A tryptophan sits on one of the helices of an Immunity protein 63 domain-containing protein from an unclassified Streptomyces. It belongs to a surface that mixes leucines with charged side chains and extends onto neighboring strands. That surface is the target for a helical minibinder of 94 residues.

Target sequence: MVGMRGRHRDLRLEDGPERLRSAPSQPMRRGPVRTMARNKAALMRQHLEIEIARLSAAIGLTGWYVPTFDNRDGACPYIIAGGNGVMSYLALERGVLCFQRSTRDPDELLCWAFDDATADLALDWANKQHLVGEEHLAAKWKRRATLLHAMNPEWANRWRAELIEALGPEGAHHLVPALPPPPLVLDPSKPPAEPAPLSVRPRRWWHGLPG

Starting binder: MDERRDVRLIKRIIRTFFKRARAAFERRRNDNSDQDRETAWRAYEKAWIRIEVILSSLGGSDVPSRLYKWLKVQMYIAFARYNLNPDFDDEDDF

The predicted pose of the binder on its target:
Amino acid sequence: MVGMRGRHRDLRLEDGPERLRSAPSQPMRRGPVRTMARNKAALMRQHLEIEIARLSAAIGLTGWYVPTFDNRDGACPYIIAGGNGVMSYLALERGVLCFQRSTRDPDELLCWAFDDATADLALDWANKQHLVGEEHLAAKWKRRATLLHAMNPEWANRWRAELIEALGPEGAHHLVPALPPPPLVLDPSKPPAEPAPLSVRPRRWWHGLPG
Amino acid sequence: MDERRDVRLIKRIIRTFFKRARAAFERRRNDNSDQDRETAWRAYEKAWIRIEVILSSLGGSDVPSRLYKWLKVQMYIAFARYNLNPDFDDEDDF
Repeated sequence: MVGMRGRHRDLRLEDGPERLRSAPSQPMRRGPVRTMARNKAALMRQHLEIEIARLSAAIGLTGWYVPTFDNRDGACPYIIAGGNGVMSYLALERGVLCFQRSTRDPDELLCWAFDDATADLALDWANKQHLVGEEHLAAKWKRRATLLHAMNPEWANRWRAELIEALGPEGAHHLVPALPPPPLVLDPSKPPAEPAPLSVRPRRWWHGLPG
Repeated sequence: MDERRDVRLIKRIIRTFFKRARAAFERRRNDNSDQDRETAWRAYEKAWIRIEVILSSLGGSDVPSRLYKWLKVQMYIAFARYNLNPDFDDEDDF
């Protein structure tokens, strides 16, 4: 029944008898190395909190989708700022690790978190547009690119590059026309590909994906 | 009918992702760097983008959210299992 000295939710350690040997301002605390690690973690977390608030404001992000430091239910990613300067972005589903990514660069961590947040925000926005099929996808992805750009143009460029790598430049341009046009044909014996108009396309261009 | 074919294609894309992620890690096991982990994440993103395109043909915004979320979780779990060197920090570097 009992075993719940409310211990796992409190970041402070209990004082021990060691406190009787000295009168420091922080008895029972670890040595200088662990204190420096806690200070570094707190400073990094403060920096991330400030940046999250700024970036969220830039795109009107509020509520559940705002990146957080707490494990929430439903495989929702969250952030851990370690005392060794390593930050992690991870998610759990019913106690099972879904993914974990780590970095020492706070801009990279923020990119991972807001890449997810903008995907969620763009989906919610696109669902309200009464669109289906390719039009829904194109609207969602165009919105996501706009949101990424508002926060950091390099993040939008990276996502555009991911689309081009996955779909080819013509497929990416068809769905998100703000992307660069296809490159010039390097083989003069092949005609250059023309960009598709923005009108609805009848064929399913994804049929050419590896199958 | 097309929906059954699309589900089979999604399953094949997922299996191909598993094979590529494991093969990439095994080719670089003696040089398991941040670059190897980034390469694995790029493979995941590429597979997911392709899956989203297929999902868009299954009925737009009424594609079952359960299938979409289940697929995303399966891809994450597979990535974690085949990206075998999570970044355990050096914690005590001073």

Every structure here is generated by a model, and every effect on binding is predicted from those structures rather than measured. Each mutant is made from, and compared with, the best binder so far, called the template.

## Mutant 1: Reversing a charge

What happens with p.Glu45Arg and p.Ile54Gln in helix 2, p.Ser61Ile in a loop and p.Arg81Lys in helix 3?

Result: Predicted binding is improved. Binder Glu45 lies near the target's Asp115 and Glu162, all negatively charged. Arg45 turns that repulsion into salt bridges, despite being close to target Arg144. Position 54 gives up its packing against target Trp206, while 61 and 81 have no lasting contact either way.

The binder also shifts, bringing its Lys72 to target Asp120 and its Ser56 backbone to that of target Glu134. Charge reversal is a plausible cause of the gain, though it is not tested alone. All four replacements enter the template.

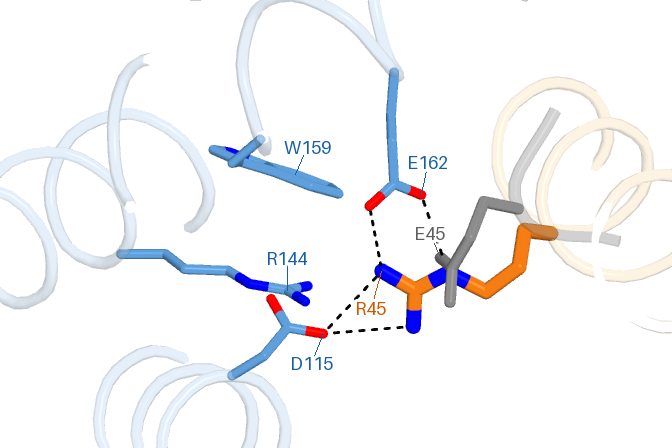
Binder p.Glu45Arg near target Asp115, Arg144, Trp159 and Glu162, with the old side chain gray, the new one orange and target residues blue. Here and below, any dashes link polar atoms that lie close in one sampled model; the text follows the consensus of the predictions, so the two can differ.

## Mutant 2: Lysine at 77

How does p.Ile77Lys in helix 3 fare?

Result: The predicted effect is positive. Isoleucine offers only hydrocarbon to the target's acidic Glu93. Lysine forms a salt bridge with it and rests against target Cys98, suggesting that a long chain with a charged tip suits this spot. As the binder moves, its Ala80 trades a backbone hydrogen bond with Cys98 for packing against target Phe99, and its Phe79 meets target Arg101. Lys77 joins the template.

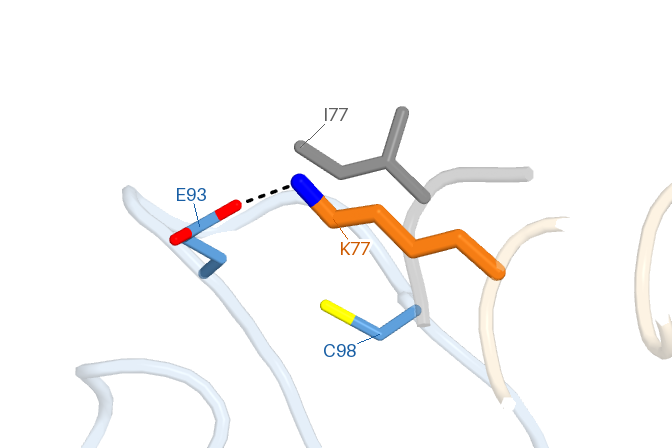
Binder p.Ile77Lys beside target Glu93 and Cys98.

## Mutant 3: Arginines in helix 3

What comes of p.Lys72Arg and p.Tyr76Arg, together with p.Gln54Ala and p.Ser57Leu in helix 2?

Result: The mutant is less likely to bind, by the model, so the template stays. Arg72 keeps the salt bridge to target Asp120 but loses lysine's bonds to target Asp116. Arg76 pairs with Asp116 in place of tyrosine's hydrogen bond and still touches target Phe99. Positions 54 and 57 are marginal to the interface, so the rearrangement around Asp116 may be responsible.

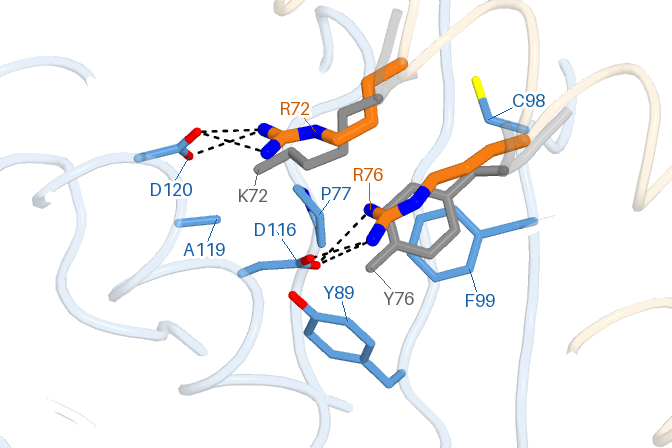
Binder p.Tyr76Arg and p.Lys72Arg with target residues including Phe99, Asp116 and Asp120.

## Mutant 4: The middle of helix 2

How does the model respond to p.Glu52Val and p.Val53Tyr, plus p.Ser65Asn and p.Tyr76Gln in helix 3?

Result: Predicted binding is sharply reduced, and the mutant is dropped. Val52 still touches target Trp141, but cannot reproduce glutamate's hydrogen bond to it or the salt bridge to target Lys140. The bulkier Tyr53 leaves target Trp141 and Trp206 for Glu134 and Leu175. Positions 65 and 76 lose their hydrogen bonds to target Asn127 and Asp116, respectively. Any of these changes could contribute.

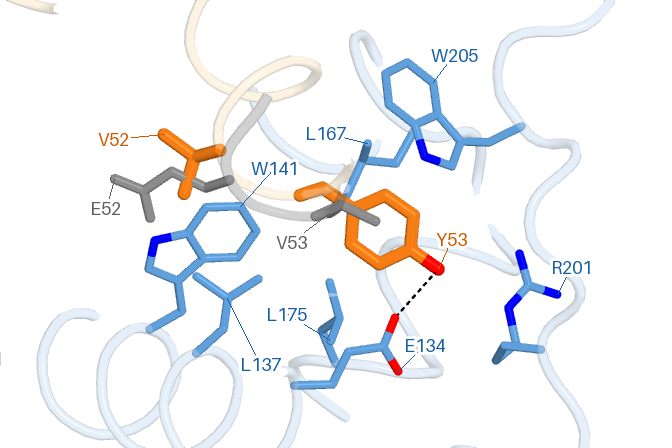
Binder p.Val53Tyr and p.Glu52Val among target Glu134, Leu137, Trp141, Leu167 and Leu175.

## Mutant 5: Moving a glutamate

What follows from p.Arg20Asn in helix 1, p.Glu52Thr in helix 2, and p.Tyr68Glu and p.Phe79Tyr in helix 3?

Result: The predicted effect is negative, and nothing is carried forward. Thr52 stays against target Trp141 but loses the polar bonds to it and to target Lys140. Glu68 picks up Lys140 while still touching target Leu123. Contacts at 20 and 79 do not change. The relocated salt bridge may be an incomplete substitute for Glu52.

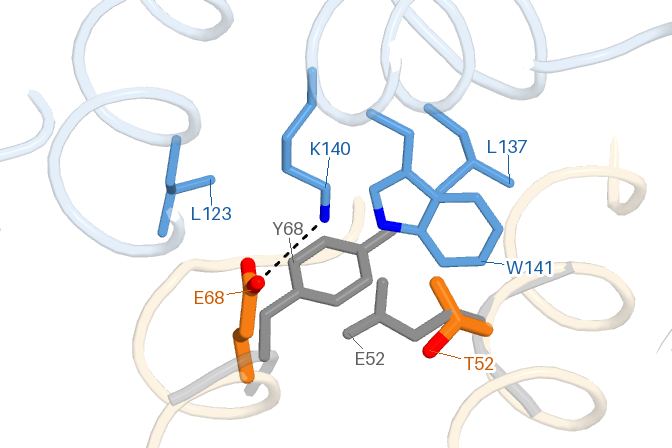
Binder p.Glu52Thr and p.Tyr68Glu near target Leu123, Lys140 and Trp141, with the old binder overlaid on the new pose.

## Mutant 6: Along helix 2

What do p.Arg45Ala, p.Trp48Glu, p.Ser56Phe and p.Ser57Asn do together?

Result: By the model, this mutant is much less likely to bind, and it is set aside. It cannot be placed reliably on the target, so its contacts are unknown. Alanine cannot make Arg45's salt bridges, and phenylalanine might crowd target Glu134 and Leu137 where Ser56 fits, but either explanation is an inference.

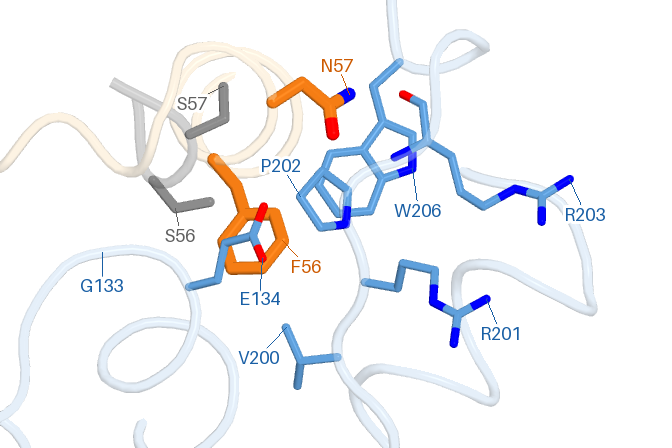
Binder p.Ser56Phe and p.Ser57Asn overlaid on the template's pose, near target Gly133, Glu134 and Trp206.

## Mutant 7: Around positions 65 and 68

What about p.Glu38Tyr in helix 2, p.Leu58Ala in the following loop, and p.Ser65His and p.Tyr68Pro in helix 3?

Result: The predicted effect is strongly negative, leaving the template as it is. His65 lacks serine's hydrogen bond to target Asn127, and Pro68 lacks tyrosine's packing against target Leu123. Proline has no backbone amide hydrogen, so it may also disturb the helix. Positions 38 and 58 have little or no target contact before or after.

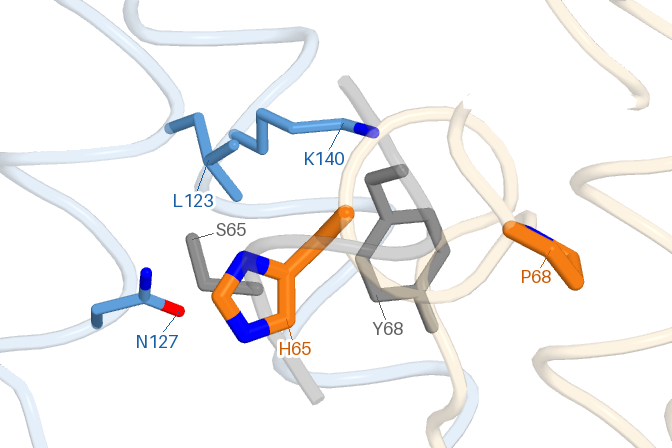
Binder p.Ser65His and p.Tyr68Pro with target Leu123, Asn127 and Lys140.

## Mutant 8: Leucine at 80

What is the effect of p.Ala80Leu in helix 3?

Result: Predicted binding is greatly reduced, so alanine stays. Its methyl group fits against target Phe99, whereas leucine only grazes target Cys98. The binder shifts and loses contacts as far away as target Asn127, Glu134 and Ala166. There is probably too little room here for the larger side chain.

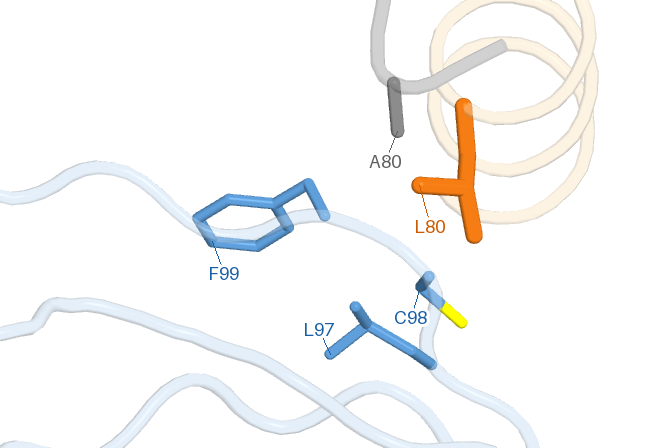
Binder p.Ala80Leu beside target Leu97, Cys98 and Phe99.

## Mutant 9: Along helix 3

How does the combination of p.Ser65Asp, p.Tyr76Phe, p.Lys77Asn and p.Phe79Asn compare?

Result: It is far less likely to bind, by the model, and is not kept. Positions 65, 77 and 79 let go of target Asn127, Glu93 and Arg101, respectively. Phe76 has no hydroxyl to offer target Asp116 and also slips off target Phe99. The losses run along the helix and cannot be pinned on one replacement.

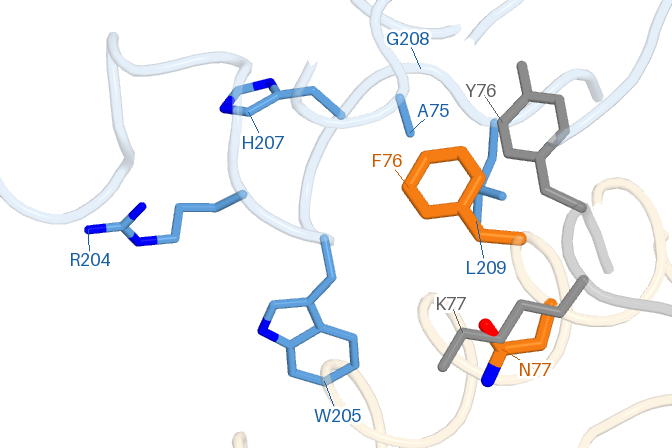
Binder p.Tyr76Phe and p.Lys77Asn near target Ala75, Arg204, Trp205 and His207, with the old binder overlaid on the new pose.

## Mutant 10: Tyrosine at 69

What does p.Lys69Tyr do in helix 3?

Result: The predicted effect is large and negative, and lysine is retained. Lys69 lies against target Leu123, hydrogen-bonds to target Tyr65 and forms a salt bridge with target Asp124. Tyr69 finds no stable partner in the shifted complex. A stiff, neutral ring seems a poor substitute for lysine's flexible reach and charge.

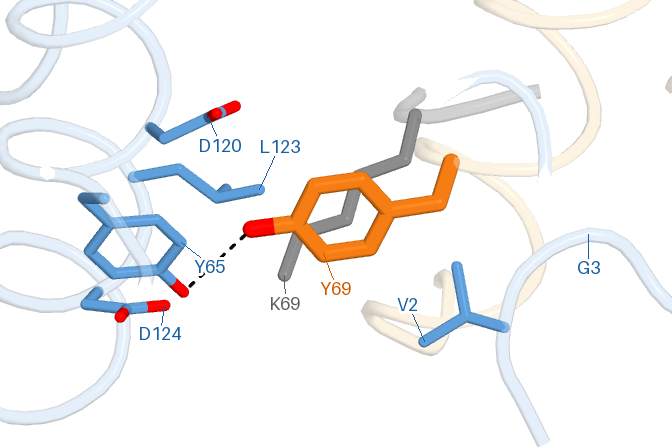
Binder p.Lys69Tyr with target residues including Tyr65, Asp120, Leu123 and Asp124.

## Mutant 11: Glutamine at 9

How does p.Leu9Gln in helix 1 turn out?

Result: Predicted binding is much reduced, and the template keeps leucine. Neither side chain consistently touches the target, so direct contacts do not explain this. The binder moves, and its Phe79 and Ala80 lose their packing. Leu9 may help support the binder's own fold.

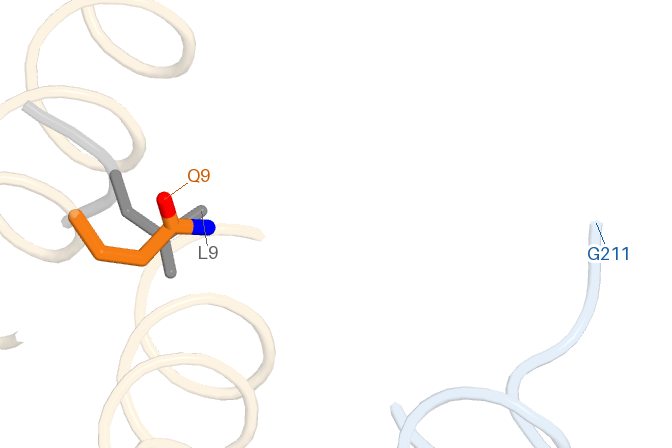
Binder p.Leu9Gln with target Gly211.

## Mutant 12: Asparagine at 73

What changes with p.Val73Asn in helix 3?

Result: The model finds binding much less likely, so valine remains. Val73 makes a nonpolar contact with target Ala75 that asparagine does not keep. The binder shifts, and its Lys77, Phe79 and Ala80 all lose interactions. A polar amide is probably ill-suited to this small hydrophobic spot.

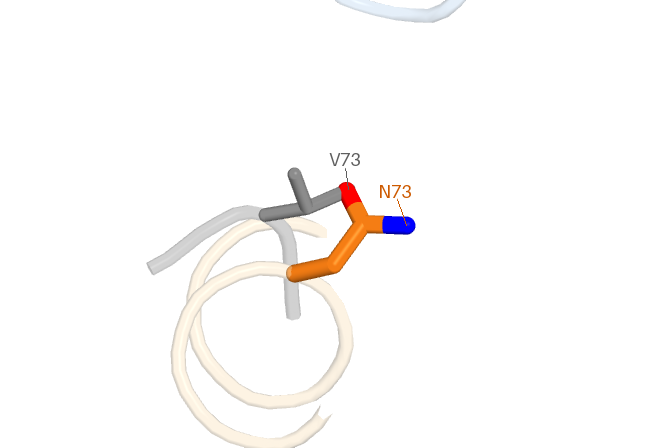
Binder p.Val73Asn, with the old binder overlaid on the new pose and no target residue near enough to draw.

## Mutant 13: Alanine at 77

Where does p.Lys77Ala in helix 3 lead?

Result: Predicted binding is reduced, and Lys77 stays. Alanine loses the salt bridge to target Glu93 and only brushes target Cys98. Together with mutant 2, this suggests that lysine's charge and reach matter here.

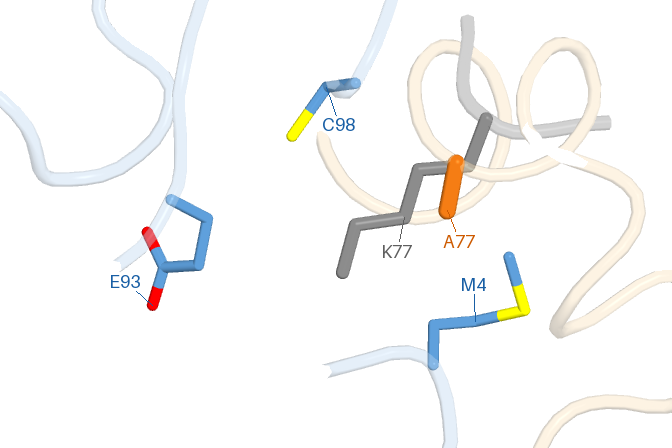
Binder p.Lys77Ala with target Met4, Glu93 and Cys98.

## Mutant 14: Nonpolar replacements

What is predicted for p.Leu9Pro in helix 1, p.Arg45Ile and p.Trp48Met in helix 2, and p.Tyr76Leu in helix 3?

Result: The predicted effect is negative, and the template stands. Ile45 touches target Glu162 but forms no salt bridge. Leu76 lies against target Cys98 and Phe99 without the hydrogen bond to Asp116, while Pro9 and Met48 have no persistent target contact. Packing may only partly replace the lost polar bonds. The contacts do not explain why this set costs less than p.Leu9Gln alone.

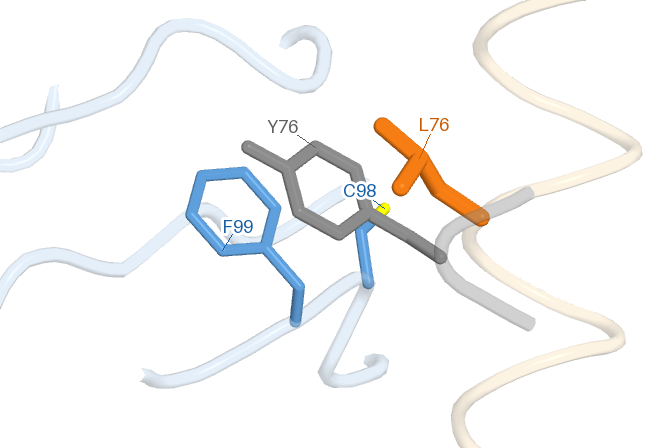
Binder p.Tyr76Leu beside target Cys98 and Phe99, with the old binder overlaid on the new pose.

## Mutant 15: Rings and positive charges

What happens when p.Ser57Lys in helix 2 accompanies p.Lys69Tyr, p.Tyr76Arg and p.Phe79Tyr in helix 3?

Result: This mutant is less likely to bind, by the model, and is not adopted. Tyr69 loses lysine's bonds to target Tyr65 and Asp124, Tyr79 leaves target Arg101, and Lys57 finds no partner. Arg76 again pairs with target Asp116. This time Tyr69 hydrogen-bonds to target Asp120 and touches target Leu123, which may be why the loss is milder than with p.Lys69Tyr alone.

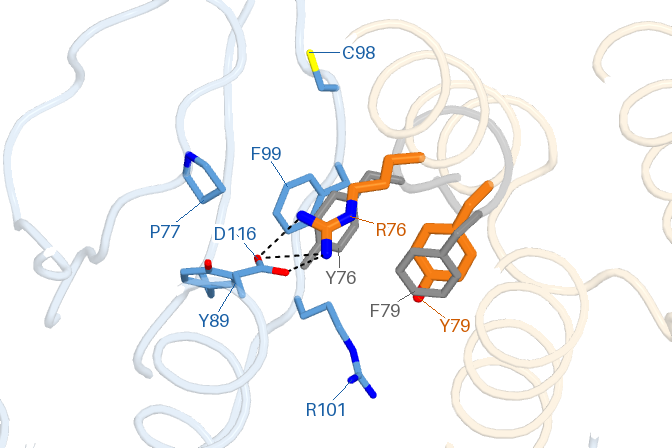
Binder p.Tyr76Arg and p.Phe79Tyr with target residues including Phe99, Arg101 and Asp116.

## What this target wants

The best design overall is mutant 2, with predicted binding greatly improved over the start. It carries p.Glu45Arg, p.Ile54Gln, p.Ser61Ile, p.Ile77Lys and p.Arg81Lys.

Final binder: MDERRDVRLIKRIIRTFFKRARAAFERRRNDNSDQDRETAWRAYRKAWIRIEVQLSSLGGIDVPSRLYKWLKVQMYKAFAKYNLNPDFDDEDDF

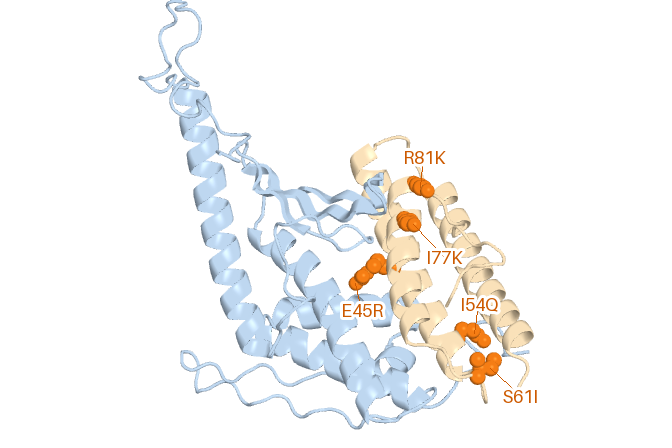
The final complex, with the target pale blue, the binder pale orange and side chains that differ from the start as orange spheres.

The predictions favor an interface carried by binder helices 2 and 3. On helix 2, aliphatic Ile49 and Val53 cover the hydrophobic patch around target Trp141 and Leu167. Beside them, binder Glu52 bonds to target Lys140 and Trp141, and the binder's small Ser56 fits against target Glu134.

They also favor positive side chains opposite the target's acids: binder Arg45 at Asp115 and Glu162, Lys69 at Asp124, Lys72 at Asp116 and Asp120, and Lys77 at Glu93. Of these, only Lys69 and Lys77 are supported by single replacements.

Helix 3 does best in the model with compact, nonpolar Val73 and Ala80. Combined replacements also suggest keeping Ser65 for its hydrogen bond, aromatic rings at 68 and 79, and Tyr76, which both packs against target Phe99 and hydrogen-bonds to target Asp116.

The predictions argue against adding bulk at 80, putting a polar amide at 73 or 9, and removing the charges at 69 or 77. Less directly, they discourage proline within helix 3 and neutral side chains at 45 or 52.